# Mutating a minibinder against SrrA

The target is the bacterial transcriptional regulatory protein SrrA.

Target sequence: MPDGKKPKILVIDDDDLVRATIVAVLERADVEVSEAADGDVGMRLFEEGAHDVVITDILMPNREGIETIRDLRRSKEDVKIIAISGGGNIDKMQLLDLAQKFGADRVLPKPFTPQQVLTTLDEVLAERD

Starting minibinder sequence: PSEEELTPEERKELIKKLEKKAKEIEKKLKKKIKENEGKSKEAVLWYKYLLQQIRKQRKGMSPSSKSVLLFKEQLKEYEEQIKEGLN

The predicted pose of the binder on its target:
Amino acid sequence: MPDGKKPKILVIDDDDLVRATIVAVLERADVEVSEAADGDVGMRLFEEGAHDVVITDILMPNREGIETIRDLRRSKEDVKIIAISGGGNIDKMQLLDLAQKFGADRVLPKPFTPQQVLTTLDEVLAERD
Amino acid sequence: PSEEELTPEERKELIKKLEKKAKEIEKKLKKKIKENEGKSKEAVLWYKYLLQQIRKQRKGMSPSSKSVLLFKEQLKEYEEQIKEGLN
Repeated sequence: MPDGKKPKILVIDDDDLVRATIVAVLERADVEVSEAADGDVGMRLFEEGAHDVVITDILMPNREGIETIRDLRRSKEDVKIIAISGGGNIDKMQLLDLAQKFGADRVLPKPFTPQQVLTTLDEVLAERD
Repeated sequence: PSEEELTPEERKELIKKLEKKAKEIEKKLKKKIKENEGKSKEAVLWYKYLLQQIRKQRKGMSPSSKSVLLFKEQLKEYEEQIKEGLN
């Protein structure tokens, strides 16, 4: 790419520590990162930016994560969405089912590892092309 | 599945064992945080994240068999992540 495009990543999570942890992990990748503490701020940033990937928490008490995924899909059907799940004992097949149900491309269970974040990011970015 | 039923006595003993194990894991996480202060911002944040998560999960455990068995599985994940570290 002649213009040196870095993938633009938007991280949406109301937990400051979780959000900072993800952002710190993403510093290993050659990407641009925006962050939002809630779905409303996240949607405004997304509508103004050309983000390639959105990483968002979906298991919040008020269901904002699920509504955010729906809003993202209505705004840009092909945006890559990585959903963060806090659902305890969920096996890998259930994670795939949840991703399809929510319209996300991938689901990361909590607690996640830095390598899981980076690997998942690489996978969804490769699927863009 | 069919293995989730615990007798009241089994559940009580497992809760006690899991609380002790959780405290041991928290101590290890606090040690990892201290070891990485001033050396790796990412590691400090990640171990603090794990510490926050185990505290939330312990606080959210109810005395039901399903909740107790879930917490048992969650503690195994923390032990694995501490062993693997950031590598």

Every structure and every verdict on binding below comes from prediction, and none has been measured.

## 1. L45V and K56F

The first design combines L45V and K56F, both in the binder's helix 2, and is strongly disfavored by the calculation. In the starting design, Leu45 rests against the target's helical Ala20 and Thr21, with a backbone hydrogen bond to Thr21, while Lys56 forms a salt bridge with the target's Asp15.

The mutant cannot be placed reliably on SrrA, so there are no new contacts to inspect. Valine is shorter than leucine and less suited to a helix, and phenylalanine has no charge to pair with aspartate. Either change, or both, could be responsible. The starting design remains the incumbent.

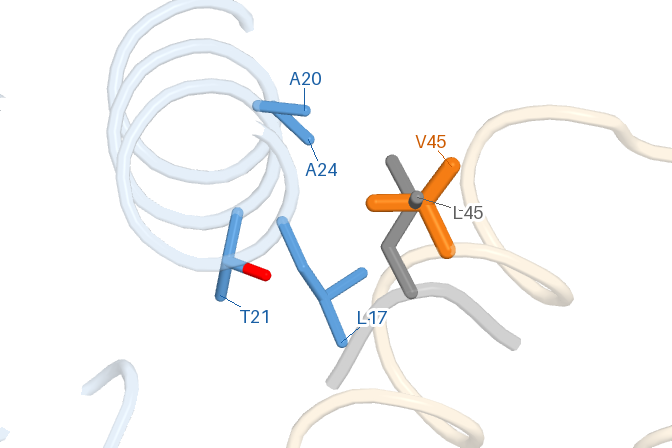
L45V is shown with the old side chain in gray, the new one in orange, and target residues Leu17, Ala20, Thr21 and Ala24 in blue. Dashes in these pictures mark polar contacts in a single prediction; the discussion ignores those that don't recur across predictions.

## 2. Y78I

With Y78I in helix 3, the design is superior by the score. Tyrosine and isoleucine both lie against Pro111, in a target loop, but the binder's Gln53 now also reaches the target's Lys110. A more compact hydrophobic side chain may let the binder settle closer to this loop. This design becomes the incumbent, and Y78I is carried forward.

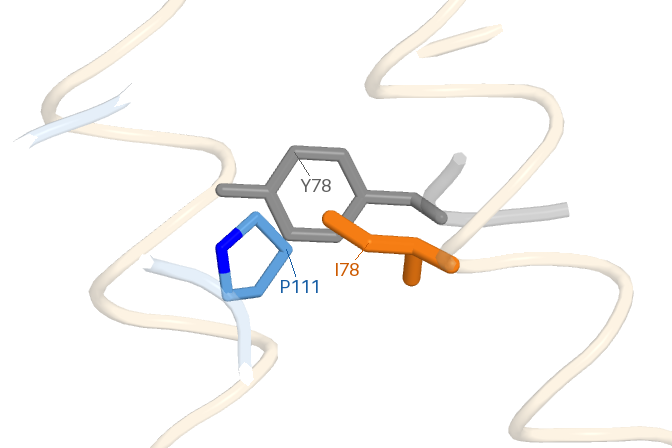
Y78I is shown beside the target's Pro111.

## 3. L70V

L70V, also in helix 3, leaves the score about where it was. The incumbent's Leu70 meets Gly88 in another target loop, whereas the shorter valine only grazes Gly88 and Asn89. Loosening this contact has no clear cost, which suggests that it contributes little. The incumbent keeps Leu70.

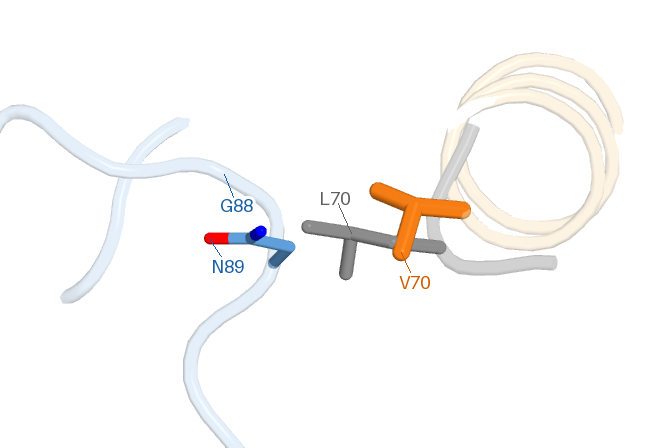
L70V appears with target residues Gly88 and Asn89.

## 4. E77W

The calculation neither favors nor disfavors E77W. From helix 3, Glu77 only brushes the target's Pro111 and Gln116, while the large tryptophan ring lies against Pro111 and Thr113.

Elsewhere, however, the binder's Tyr49, Gln53 and Gln81 lose their packing with the target's Thr21, Lys110 and Thr113, respectively. The gains and losses plausibly cancel, which is why a bulky substitution has to be judged across the whole interface. The mutation is not kept.

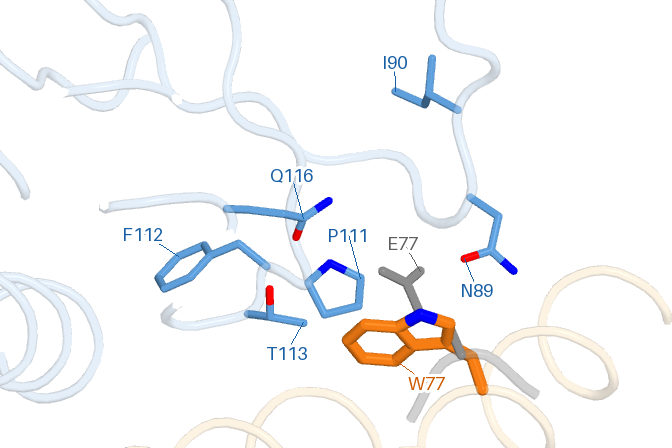
E77W is drawn among target residues including Pro111, Thr113 and Gln116.

## 5. L70Q

L70Q produces a design roughly level with the incumbent. The contact shifts from the target's Gly88, with leucine, to the neighboring Asn89, with glutamine. Since a polar amide serves about as well as a hydrocarbon, position 70 probably sits at an exposed edge of the interface. The incumbent stands.

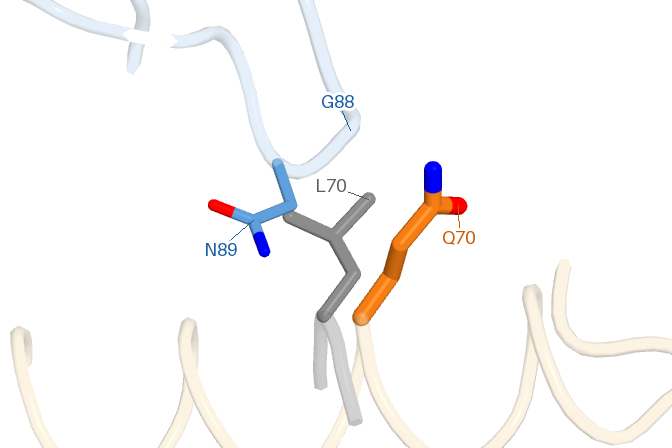
L70Q is shown next to Gly88 and Asn89 of the target.

## 6. Q52V and Q53M

Together, the helix 2 mutations Q52V and Q53M make a design that is far inferior by the score. Gln52 hydrogen-bonds to the target's Asp15 and leans on Leu17, and valine keeps only the Leu17 contact. Methionine at 53 meets the target's Lys110 and Pro111 just as glutamine does. The binder's Tyr49 also loses its packing against the target's Thr21.

The missing bond to Asp15 is a reasonable suspect, as is valine's low helix propensity, but this design cannot separate the two mutations. Neither is retained.

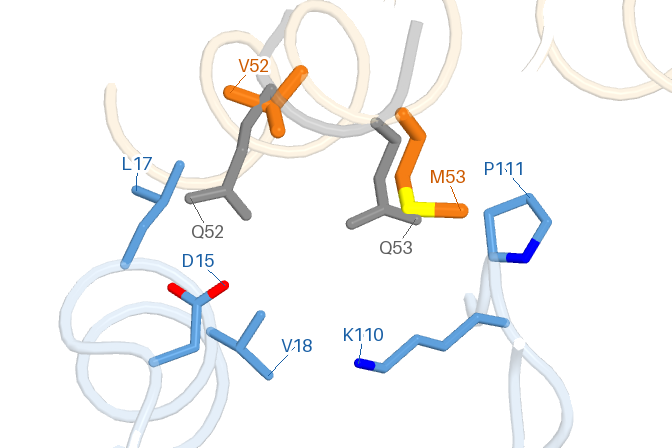
Q52V and Q53M appear with target residues Asp15, Leu17, Val18, Lys110 and Pro111.

## 7. W46Y and K56E

The pair W46Y and K56E, again in helix 2, is heavily disfavored by the calculation. Trp46 spans the target's Thr21 and Pro114, while the smaller tyrosine reaches only Pro114. At position 56, the salt bridge to the target's Asp15 gives way to a negative charge close to that same aspartate.

Turning attraction into repulsion is likely to be costly, although the reduced aromatic contact may matter too. The incumbent is unchanged.

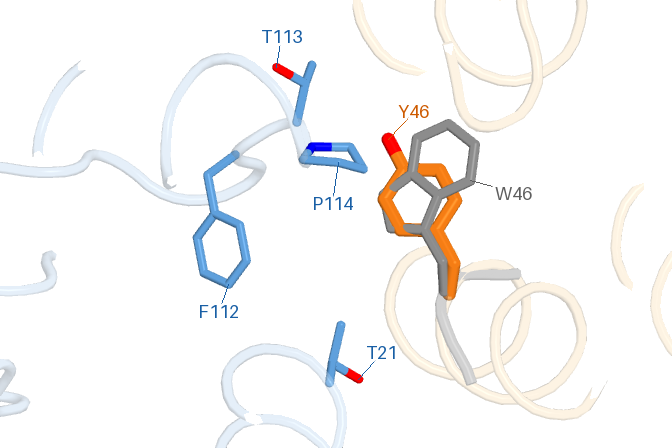
W46Y is shown with the target's Thr21, Phe112, Thr113 and Pro114.

## 8. Q53V

By the score, Q53V is about equal to the incumbent. Gln53 touches the target's Lys110 and Pro111, and valine retains only Pro111. The Lys110 contact therefore looks dispensable, which also cautions against using it to explain the gain from Y78I. Gln53 stays.

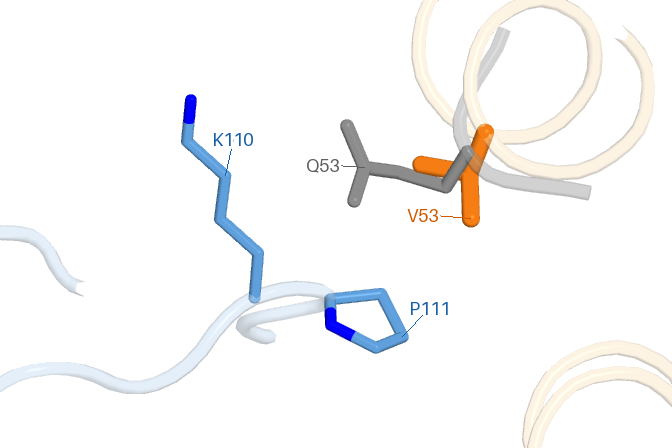
Q53V is drawn beside target residues Lys110 and Pro111.

## 9. L45K

L45K on its own is strongly disfavored by the calculation. Leucine's fit against the target's Ala20 and Thr21 gives way to a complex with no dependable predicted arrangement. The methyl groups of those target residues suit a nonpolar partner, and lysine would probably have to shed water from its charged tip without compensation. With only one mutation present, the loss can be assigned to position 45. The incumbent keeps its leucine.

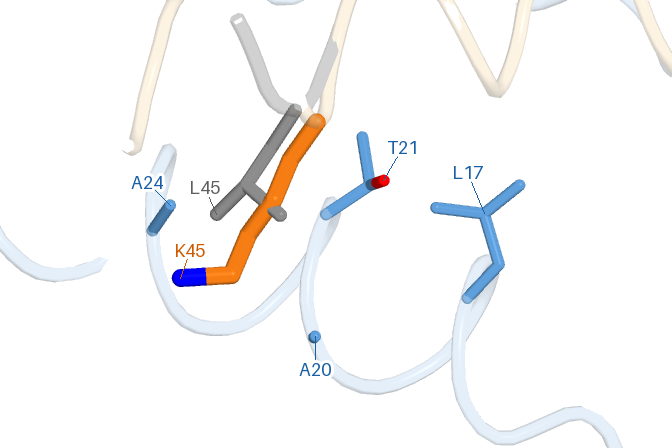
L45K appears with Leu17, Ala20, Thr21 and Ala24 of the target.

## 10. L70Y

L70Y makes no appreciable difference to the calculation. Where leucine meets only the target's Gly88, tyrosine extends along Gly87, Gly88 and Asn89 and hydrogen-bonds to the Gly88 backbone.

The richer contacts do not explain the flat result. One possibility is that a bond to an exposed, glycine-rich loop merely replaces a bond to water. The mutation is not adopted.

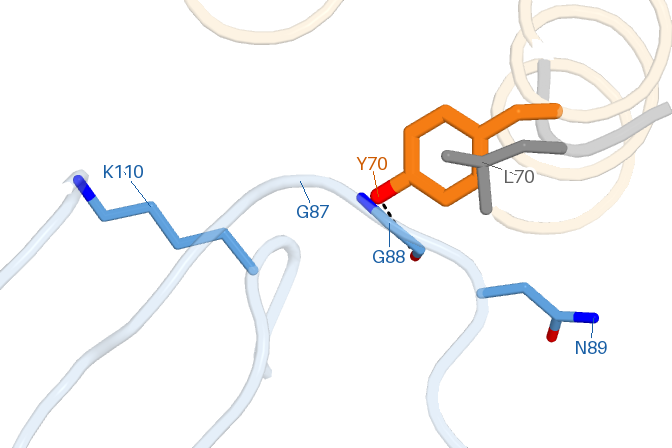
L70Y is shown with target residues Gly87, Gly88, Asn89 and Lys110.

## 11. K32L and Q52E

A design carrying K32L and Q52E is inferior by the score. Position 32, in helix 1, has no consistent contact with the target as either lysine or leucine. At position 52, glutamate preserves the contact with the target's Leu17 but loses the hydrogen bond to Asp15.

Glutamate has nearly the shape of glutamine, yet it lacks the amide donor and shares aspartate's charge. Both substitutions at 52 thus lose this bond in designs that fall behind, though each has a companion mutation, and K32L could act through the binder's fold. The incumbent holds.

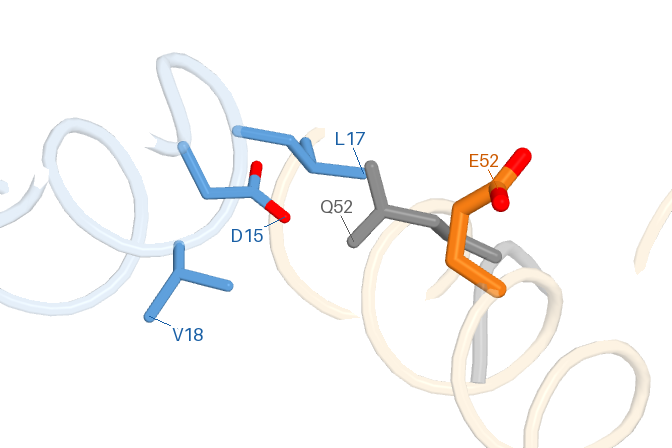
Q52E is drawn near the target's Asp15, Leu17 and Val18.

## 12. Q74L

Q74L, in helix 3, is favored by the calculation. Gln74 makes only glancing contact with the target's Gly87 and Gly88. Leucine instead sits against Pro111, and the binder's Glu77 now packs there as well.

A proline ring offers a nonpolar surface, so the likely benefit is that a loosely engaged polar group becomes a useful hydrophobic one. The new incumbent carries Y78I and Q74L.

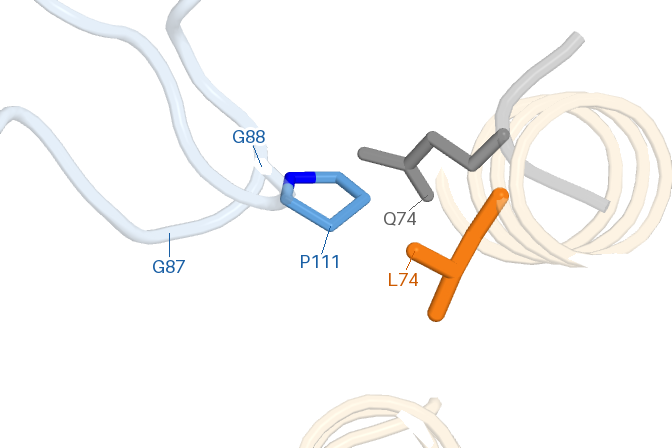
Q74L appears with target residues Gly87, Gly88 and Pro111.

## 13. L45R

With L45R, the design is far inferior to the incumbent by the score. Leu45 still covers the target's Ala20 and Thr21 in the incumbent, but the arginine variant has no trustworthy placement on SrrA. As with lysine, a long, charged side chain appears to be a poor match for a patch that suits leucine's shape and nonpolar character. The mutation is discarded.

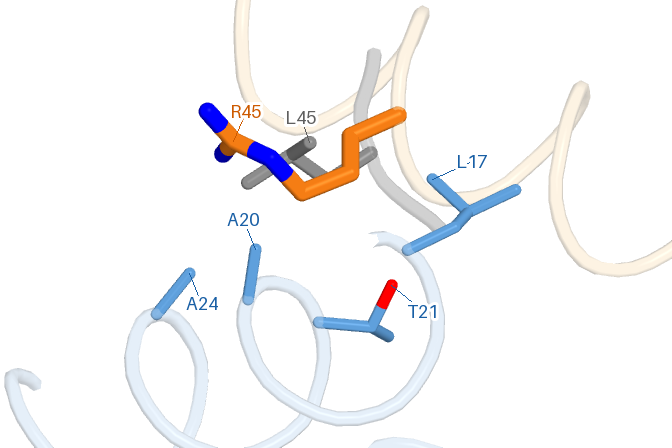
L45R is shown alongside the target's Leu17, Ala20, Thr21 and Ala24.

## 14. K48E

The charge reversal K48E, in helix 2, is essentially neutral in the calculation. Lysine and glutamate both lie against the target's Leu17, presumably through the methylene groups they have in common. Unlike Lys56, Lys48 has no salt bridge with the target to lose, which may explain the tolerance. The incumbent retains Lys48.

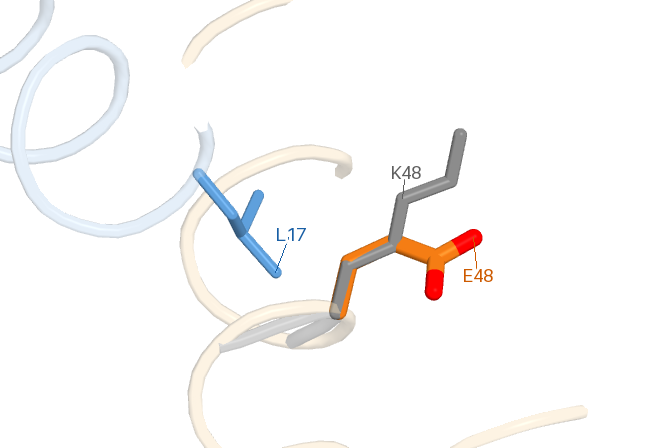
K48E is drawn next to Leu17 of the target.

## 15. P8E and Q81M

Combining P8E with Q81M gives a design that is superior by the score. Position 8, in helix 1, makes no persistent target contact before or after. In helix 3, Gln81 hydrogen-bonds to the backbone of the target's Pro111 and touches Thr113. Methionine gives up that bond and packs against both residues.

Meanwhile, the binder's Trp46 gains a hydrogen bond to the backbone of the target's Phe112, and its Glu77 loses the packing against Pro111. Better nonpolar coverage of this loop is a plausible explanation, but a contribution from P8E cannot be excluded. Both mutations join the incumbent.

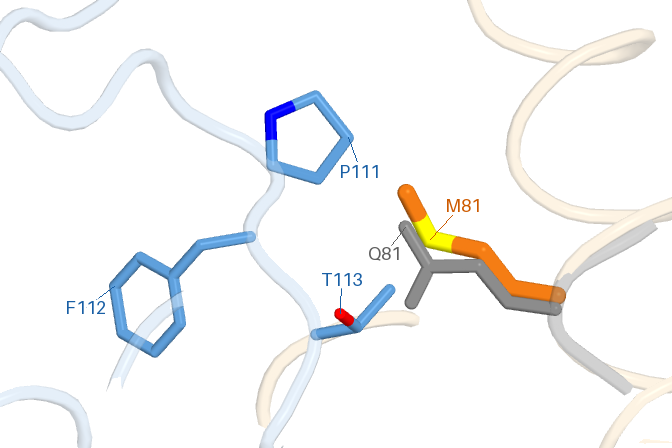
Q81M appears with target residues Pro111, Phe112 and Thr113.

## 16. L74M

L74M scores on a par with the incumbent. Methionine rests on the target's Pro111 as leucine does, suggesting that this position calls for a medium-sized hydrophobic side chain without being strict about shape. Leu74 stays.

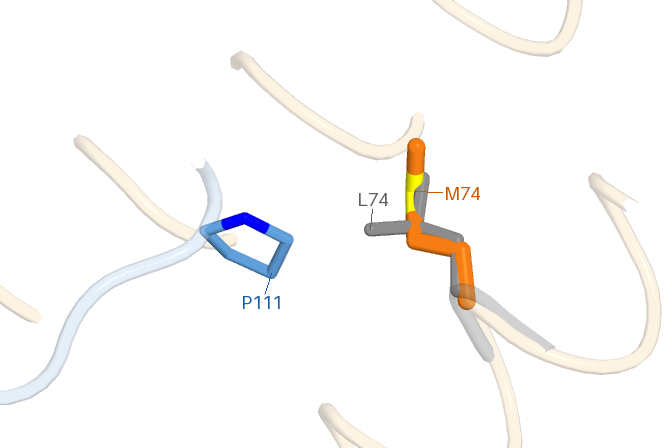
L74M is shown by the target's Pro111, with the old binder superimposed on the new pose.

## 17. L45P and K48R

The design with L45P and K48R is sharply disfavored by the calculation. Proline keeps the backbone hydrogen bond and packing with the target's Thr21 but loses leucine's contact with Ala20. Arginine at 48 meets the target's Leu17 as lysine does.

Proline lacks a backbone NH and tends to distort helices. Given the sensitivity of position 45 and the tolerance of K48E, L45P is the likelier cause, although the pair does not isolate it. Neither mutation is kept.

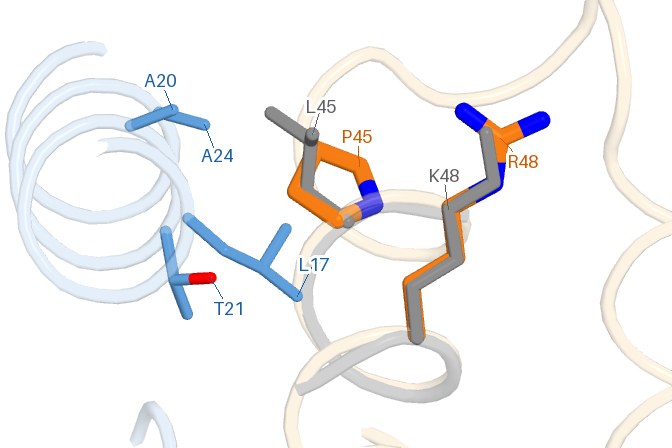
L45P and K48R are drawn with the target's Leu17, Ala20, Thr21 and Ala24.

## The resulting design

The best design overall is design 15, which carries P8E, Q74L, Y78I and Q81M. It is far superior to the starting design by the score, and its interface is predicted with confidence.

Final sequence: PSEEELTEEERKELIKKLEKKAKEIEKKLKKKIKENEGKSKEAVLWYKYLLQQIRKQRKGMSPSSKSVLLFKELLKEIEEMIKEGLN

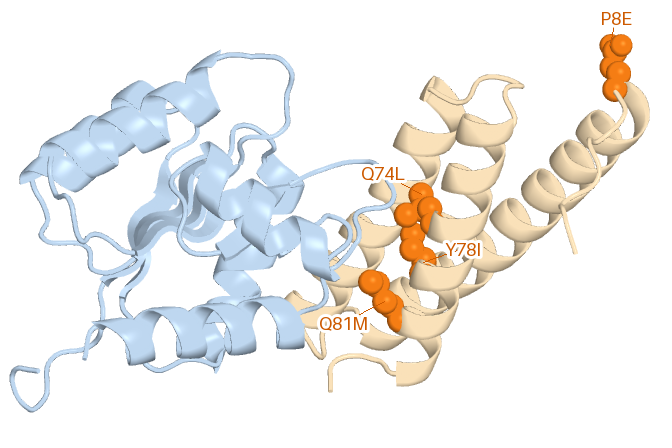
The whole final complex shows the target in pale blue and the binder in pale orange, with side chains that differ from the start as orange spheres.

## What SrrA wants from a binder

The predictions favor an interface carried mainly by the binder's helix 2. Leu45 supplies a nonpolar, helix-friendly side chain for the target's Ala20 and Thr21. Lysine or arginine there is strongly disfavored, as are the paired designs containing valine or proline.

The binder's aromatic Trp46 and Tyr49 bridge the target's helix at Val18 and Thr21 to its Pro111 to Pro114 segment, and both hydrogen-bond to the Phe112 backbone. The binder's Glu42 pairs with the target's Arg28. The roles of Glu42 and Tyr49 rest on modelled contacts alone, since neither is mutated.

Near the target's Asp15, the predictions favor keeping the binder's positive Lys56 and neutral, polar Gln52. That evidence comes from paired mutations, and in the final model Gln52 retains only its contact with the target's Leu17.

On helix 3, the calculation favors medium-sized hydrophobic side chains near the target's Pro111: leucine or methionine at 74, isoleucine at 78 and, tested only alongside P8E, methionine at 81. Of these, positions 74 and 81 make the direct contacts in the final model. Binder positions 48, 53, 70 and 77 accept the single substitutions tried without clear gain.

For stronger predicted binding, keep the nonpolar cover over the target's Pro111, avoid acidic side chains facing its Asp15, and avoid charging or shortening the binder's Leu45.